Researcher: The target is a DNA-binding protein from Burkholderiales: MTEAALLDRLDKMASAMQLLAQALGTRLTREQLAQRLGIHRNTLRIRLQQDPRFPRPASDGRWLLSEIVEWEQSQHH

The starting binder is a nanobody, numbered sequentially along its chain: QVKLQESGGGLVQPGESLTLSCAVSVRLNEDLVMGWYRQAPGKQREMVASILDDGTAVYLDSVKGRFTVSRDNTKNTVKLQMNSLKPEDTAIYYCNALYLSDDAYGEYWGQGTQVTVSS

Modeller: All the structures and binding outcomes discussed here are computed predictions, not measurements.

Researcher: What happens when the binder takes Asp103 to Glu and Tyr105 to Asp, both in CDR3?

Modeller: Predicted binding is greatly reduced. In the starting design, Tyr105 lies against the target's Leu48 and its loop from Arg56 to Ser59, with a backbone hydrogen bond to Ser59, while binder Asp103 only grazes that loop. The variant cannot be placed reliably. Trading a broad ring for a small charged group is the likelier cause, though the substitutions are not separated.

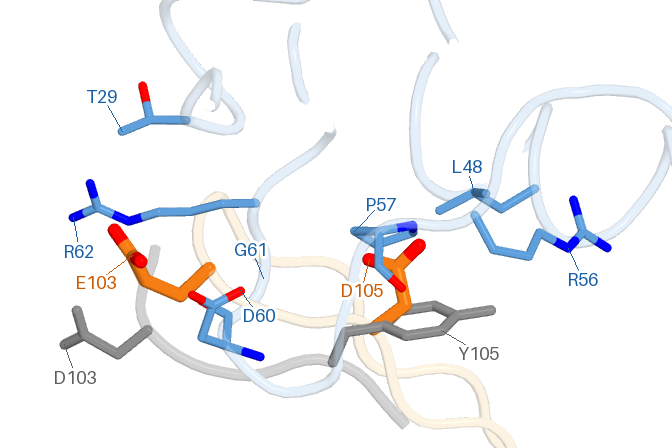
Tyr105 to Asp and Asp103 to Glu are overlaid on the earlier pose, with old side chains gray, new ones orange, and target residues, including Leu48 and Pro57, blue. Only one of the repeated predictions is pictured each time, with dashes for its possible hydrogen bonds; the text goes by what most predictions agree on, which may be fewer bonds.

Researcher: And Tyr105 to His alone?

Modeller: That is a predicted loss, with no dependable pose. Histidine keeps a flat ring, but it is smaller and more polar, so it probably covers the target's Leu48 and Pro57 less well.

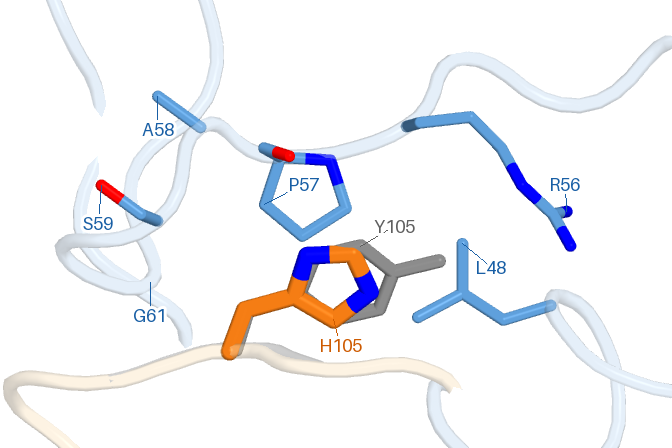
Tyr105 to His is shown beside target Leu48, Arg56 and Pro57.

Researcher: What about Val33 to Ile in CDR1, with Ala104 to Met and Tyr105 to Thr in CDR3?

Modeller: The variant is far inferior by the score. Originally, Val33 rests against target Arg45 and Gln49, and binder Ala104 just brushes the target loop. The new contacts are uncertain. Threonine cannot supply the ring's flat surface, but either of the other substitutions may also contribute.

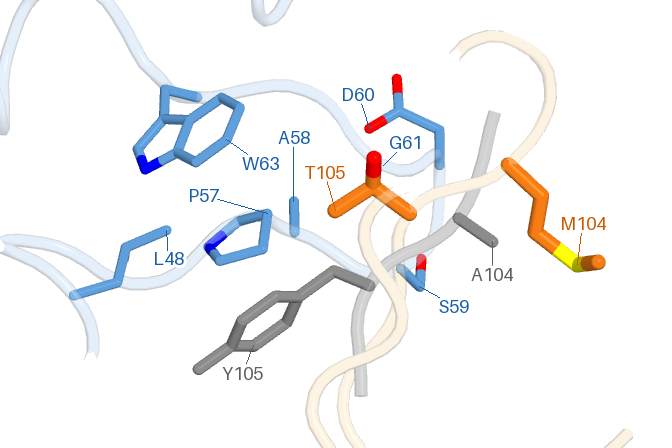
Tyr105 to Thr and Ala104 to Met appear with target Leu48, Pro57 and Ser59.

Researcher: How does Asp31 to Gly, in CDR1, fare with Tyr105 to Phe?

Modeller: Predicted binding is essentially unchanged, so neither is kept. Phenylalanine reproduces the tyrosine's contacts. Glycine gives up Asp31's salt bridges to target Arg30 and Arg45, which suggests that they are dispensable in this setting.

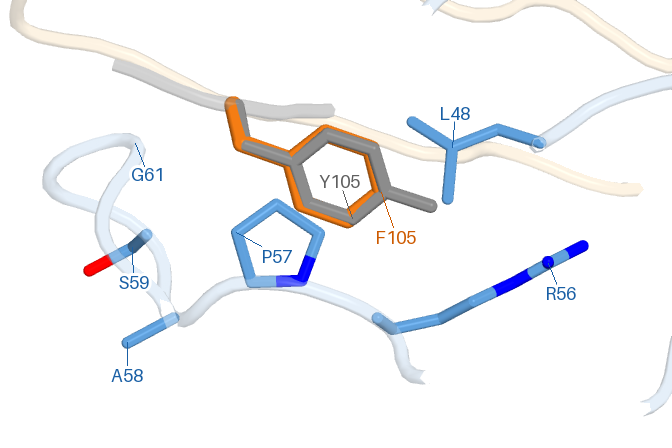
Tyr105 to Phe is drawn with target Leu48 and Arg56 through Ser59.

Researcher: Suppose Tyr105 to Phe comes with Val33 to Pro and, in CDR3, Ser101 to Asp.

Modeller: The variant is about level by the score and is not adopted. The ring holds its place, proline loses most of valine's packing, and binder position 101 stays peripheral. Target Arg45 switches its salt bridge from binder Asp31 to Asp53, and binder Asp102 gains one with target Arg41. These gains and losses may offset each other.

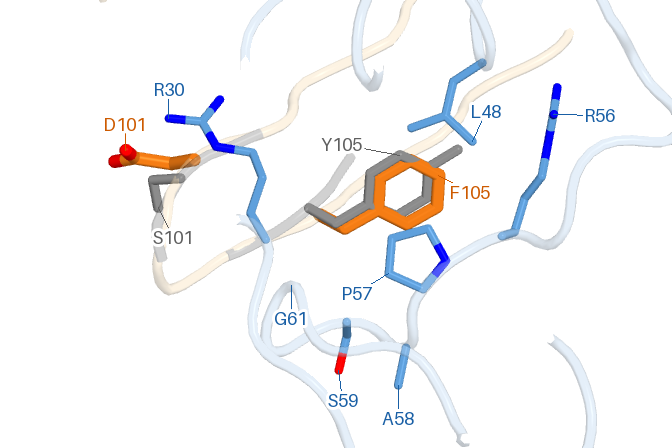
Tyr105 to Phe and Ser101 to Asp are shown with target Arg30, Pro57 and Gly61.

Researcher: What does Tyr105 to Phe do by itself?

Modeller: There is no clear predicted gain or loss, and tyrosine stays. Phenylalanine has a narrower footprint here, but it still meets target Pro57 and Ser59 and retains the backbone hydrogen bond. The tyrosine hydroxyl therefore seems unnecessary.

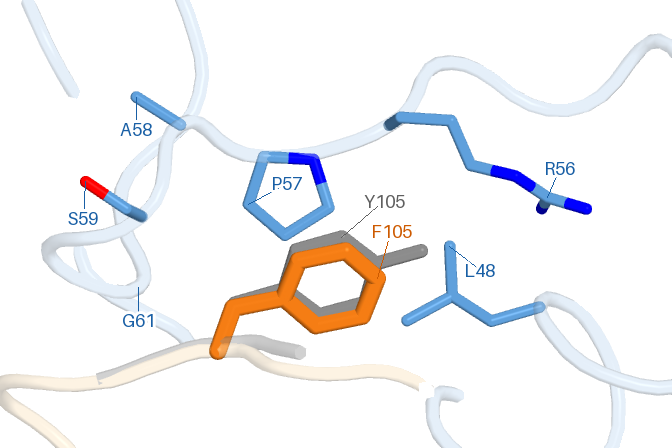
Tyr105 to Phe is seen alongside target Pro57, Ala58 and Ser59.

Researcher: And Leu52 to Gln in CDR2, with Tyr105 to Lys?

Modeller: The modelled interface deteriorates sharply, leaving no trustworthy pose. Leu52 normally makes a hydrophobic contact with target Ile46. Both substitutions put flexible polar or charged groups where packing side chains were, so either could be responsible.

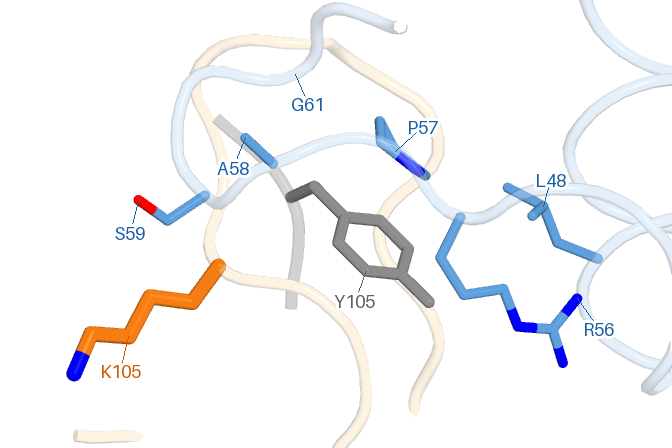
Tyr105 to Lys is overlaid on the earlier pose near target Leu48, Arg56 and Pro57.

Researcher: What comes of Leu100 to Gly in CDR3?

Modeller: A large predicted loss. The leucine nestles against target Arg30, Arg45 and Trp63, with backbone hydrogen bonds to both arginines, and without it the binder has no convincing placement. Arginine's long carbon stem offers a packing surface, as tryptophan's ring does. Glycine presumably leaves these uncovered and may also loosen CDR3.

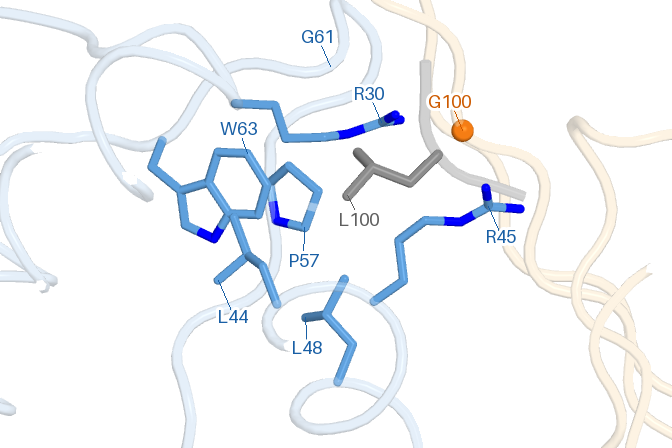
Leu100 to Gly is shown among target Arg30, Arg45 and Trp63.

Researcher: How about Asp31 to Asn with Leu52 to Phe?

Modeller: Predicted binding stays about the same, and neither is carried forward. Asn31 exchanges the aspartate's salt bridges for a hydrogen bond to target Arg30, while Phe52 reaches target Asn42 as well as Ile46. Binder Asp53 gains salt bridges to target Arg41 and Arg45, but binder Tyr37 and Leu98 lose contacts with target Gln49. It looks like an even trade.

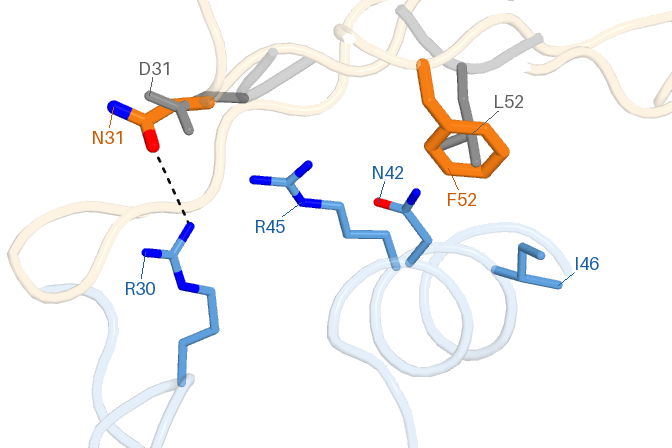
Leu52 to Phe and Asp31 to Asn appear with target Arg30, Asn42, Arg45 and Ile46.

Researcher: And Val33 to Phe alone?

Modeller: By the score it is roughly equal, so valine remains. The ring touches target Arg45 but drops valine's contact with Gln49. Binder Leu98 and Leu100 also lose contacts with Gln49 and Arg45 respectively, so the contacts do not readily explain why the result holds steady.

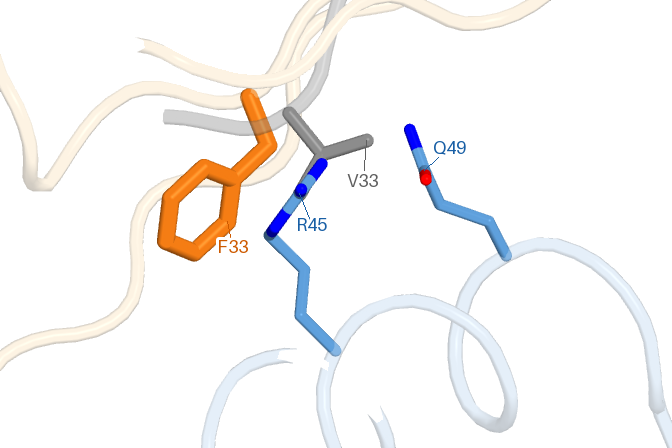
Val33 to Phe is drawn beside target Arg45 and Gln49.

Researcher: What of Asp103 to Glu, Tyr105 to Asn and Glu107 to Phe, all in CDR3?

Modeller: Predicted binding is much reduced, and the pose is unresolved. Asp103 and Glu107 start at the margin, the latter skimming target Arg56. Putting a small amide in place of the well-seated tyrosine is the main suspect, although this variant cannot establish that.

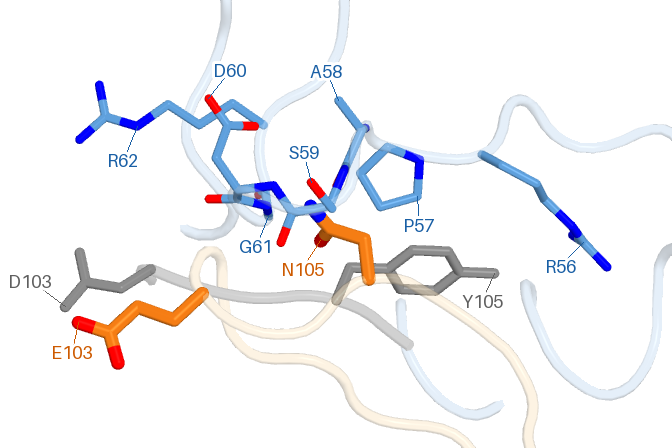
Tyr105 to Asn and Asp103 to Glu are overlaid on the earlier pose beside target Arg56 through Arg62.

Researcher: What does Tyr105 to Ile give?

Modeller: It is far inferior by the score, with no reliable placement. Isoleucine is hydrophobic, so that property alone seems insufficient. The surface formed by target Leu48 and Arg56 through Ser59 apparently prefers a flat, largely nonpolar ring to a branched chain.

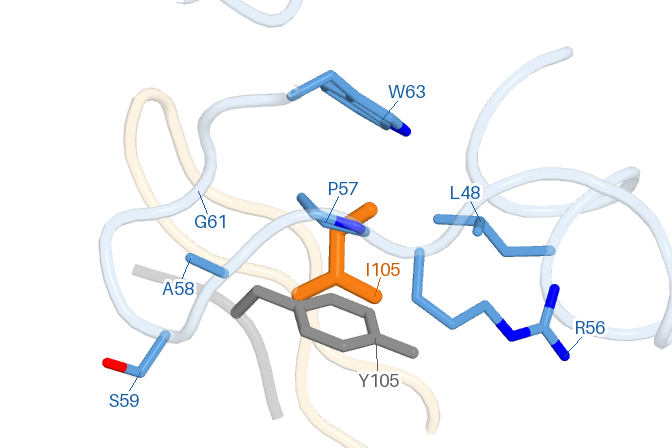
Tyr105 to Ile is overlaid on the earlier pose with target Leu48, Pro57 and Trp63.

Researcher: How do Leu52 to Val, Asp103 to Arg and Tyr105 to Phe fare together?

Modeller: The modelled interface improves, making this the best design so far. Val52 contacts target Asn42 as well as Ile46, and Phe105 keeps the ring's seat. Arg103 still only skims the loop, though its charge may suit target Asp60 better. Binder Asp53 gains a hydrogen bond to target Asn42. Binder Asp102 picks up target Thr29 and the Arg30 backbone, while binder Leu100 loses its hydrogen bond to Arg30. Since Phe105 alone is neutral, the gain probably involves the other substitutions or the combination.

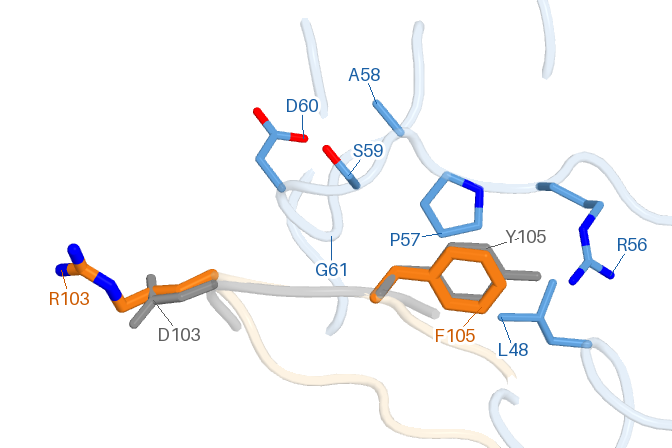
Tyr105 to Phe and Asp103 to Arg are shown with target Leu48, Pro57 and Asp60.

Researcher: From that design, what about Asp31 to Gly with Asn96 to Leu in CDR3?

Modeller: The predicted loss is large, and no pose is dependable. The pair removes the side chains that form a salt bridge to target Arg45 and a hydrogen bond to target Gln49, respectively. Gly31 is tolerated in an earlier variant, so depriving Gln49 of a polar partner may matter more, but the background differs.

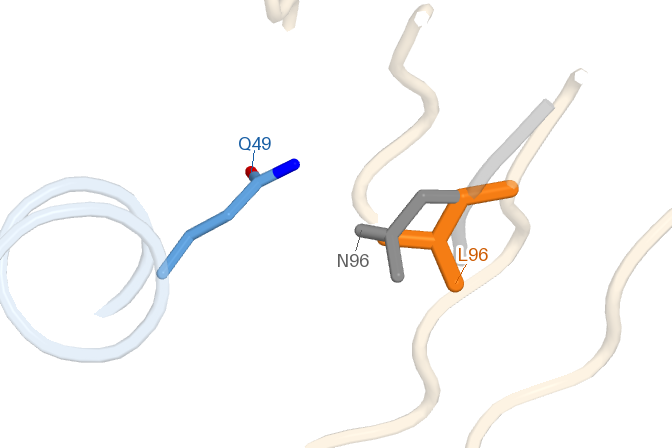
Asn96 to Leu is drawn next to target Gln49.

Researcher: And Asn96 to Leu with Leu98 to Asn, its CDR3 neighbour?

Modeller: This variant is superior by the score, and both substitutions are kept. The positions exchange roles: Leu96 now supplies packing against target Gln49, and Asn98 supplies the hydrogen bond. Binder Val33 adds a backbone hydrogen bond to Gln49 and framework Met47 leans against it, although binder Tyr37 loses its bond there. Together with the previous variant, this suggests that Leu96 works when a neighbour satisfies the glutamine's amide, though Asp31 is also retained here.

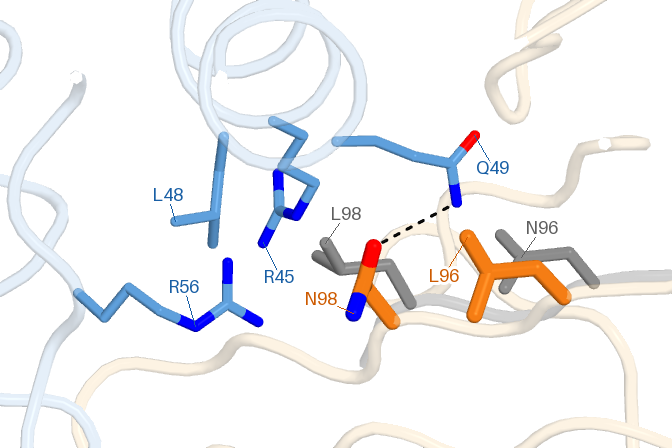
Leu98 to Asn and Asn96 to Leu appear with target Arg45, Leu48 and Gln49.

Researcher: What follows from Thr56 to Leu in CDR2, with Leu96 to Gly?

Modeller: The modelled interface deteriorates badly. Leu56 makes fuller contact with target Ile46 than threonine does, but Gly96 hardly reaches target Gln49. Binder Met47 also loses Gln49, and binder Ser50 loses target Gln50. New contacts, including a salt bridge from binder Asp31 to target Arg30, do not compensate. A gap beside Gln49 is a plausible cause, without ruling out Leu56.

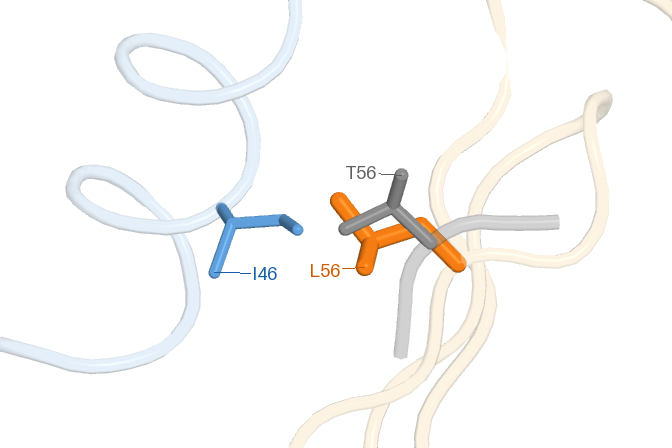
Thr56 to Leu is shown beside target Ile46.

Researcher: How about Ser50 to Leu and Thr56 to Gly in CDR2, plus Ala104 to Phe?

Modeller: Predicted binding is sharply reduced, with no credible pose. In the best design so far, Ser50 hydrogen-bonds to target Gln49 and Gln50, Thr56 is marginal, and Ala104 pairs its backbone with that of target Asp60. Leucine cannot replace serine's hydroxyl and may crowd the glutamines, though the other substitutions could also disturb their loops.

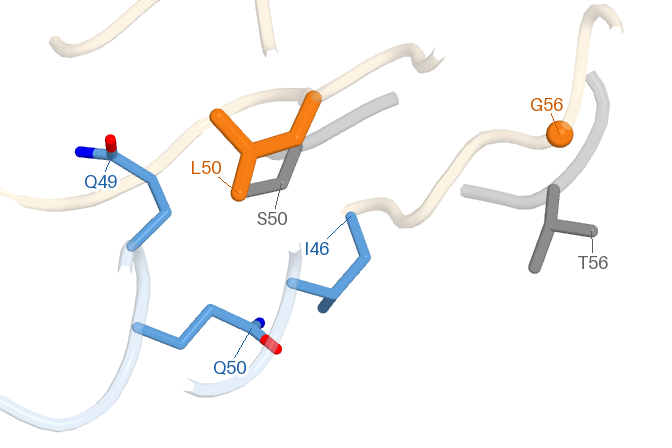
Ser50 to Leu and Thr56 to Gly are drawn with target Ile46, Gln49 and Gln50.

Researcher: What about Asp54 to Pro in CDR2 and Asp102 to Tyr in CDR3?

Modeller: They bring a heavy predicted loss, and the binder's position becomes uncertain. Before the change, Asp54 hydrogen-bonds to target Asn42. Asp102 forms a salt bridge with target Arg30 and bonds to the backbone of Arg30 and Glu31, despite the latter's like charge. Tyrosine lacks that compact charged group, and proline restricts the backbone, so both may do harm.

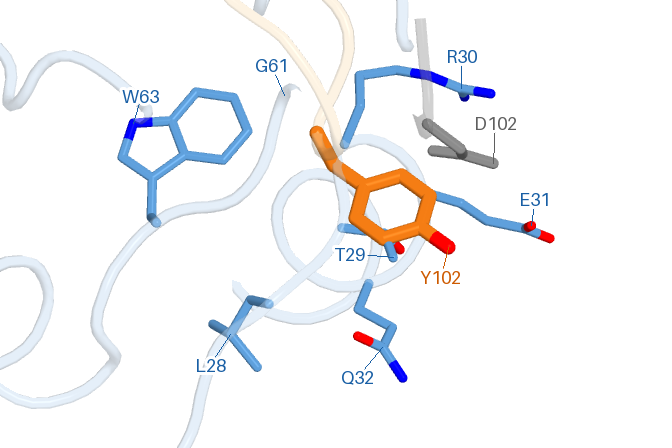
Asp102 to Tyr is overlaid on the earlier pose near target Thr29, Arg30 and Glu31.

Researcher: And Leu32 to Trp in CDR1?

Modeller: Predicted binding is improved, and the substitution is kept. Neither side chain touches the target consistently, so direct contact does not explain it. Binder Asp31 regains a backbone hydrogen bond to target Arg45, and binder Leu100 again rests against that arginine. Tryptophan may help by settling the binder's own loops.

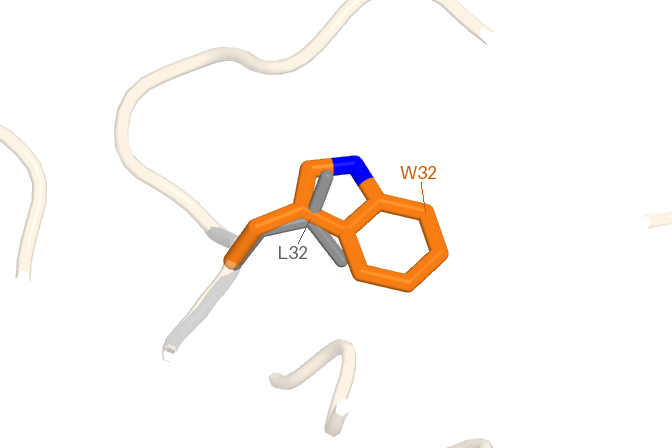
Leu32 to Trp is shown with no target residue close enough to draw.

Researcher: Which design is best overall?

Modeller: The one carrying Leu32 to Trp, Leu52 to Val, Asn96 to Leu, Leu98 to Asn, Asp103 to Arg and Tyr105 to Phe. It is far superior to the start by the score, and its interface is predicted with confidence.

Its sequence is: QVKLQESGGGLVQPGESLTLSCAVSVRLNEDWVMGWYRQAPGKQREMVASIVDDGTAVYLDSVKGRFTVSRDNTKNTVKLQMNSLKPEDTAIYYCLANYLSDRAFGEYWGQGTQVTVSS

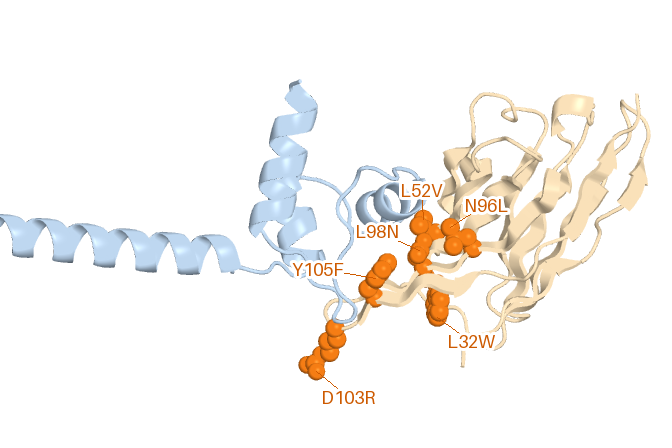
The whole final complex has the target in pale blue and the binder in pale orange, with side chains that differ from the start as orange spheres.

Researcher: What does this target want from a binder?

Modeller: The predictions favor phenylalanine or tyrosine at binder position 105, against target Leu48 and the Pro57 loop, and leucine at 100, against target Arg30, Arg45 and Trp63. Single substitutions support both, along with tryptophan at 32, which seems to act indirectly.

With less certainty, they favor surrounding target Gln49 with both packing and hydrogen bonds, from binder Leu96, Asn98 and Ser50. A hydrophobic residue at binder position 52 suits target Ile46, while aspartates at 53 and 54 suit target Asn42, and one at 102 suits target Arg30.

The things to avoid are histidine or a nonaromatic residue at 105, glycine at 100, and probably any change that strips partners from Gln49 or removes those aspartates. Extra contacts alone are a poor guide, since several variants add them with no predicted gain.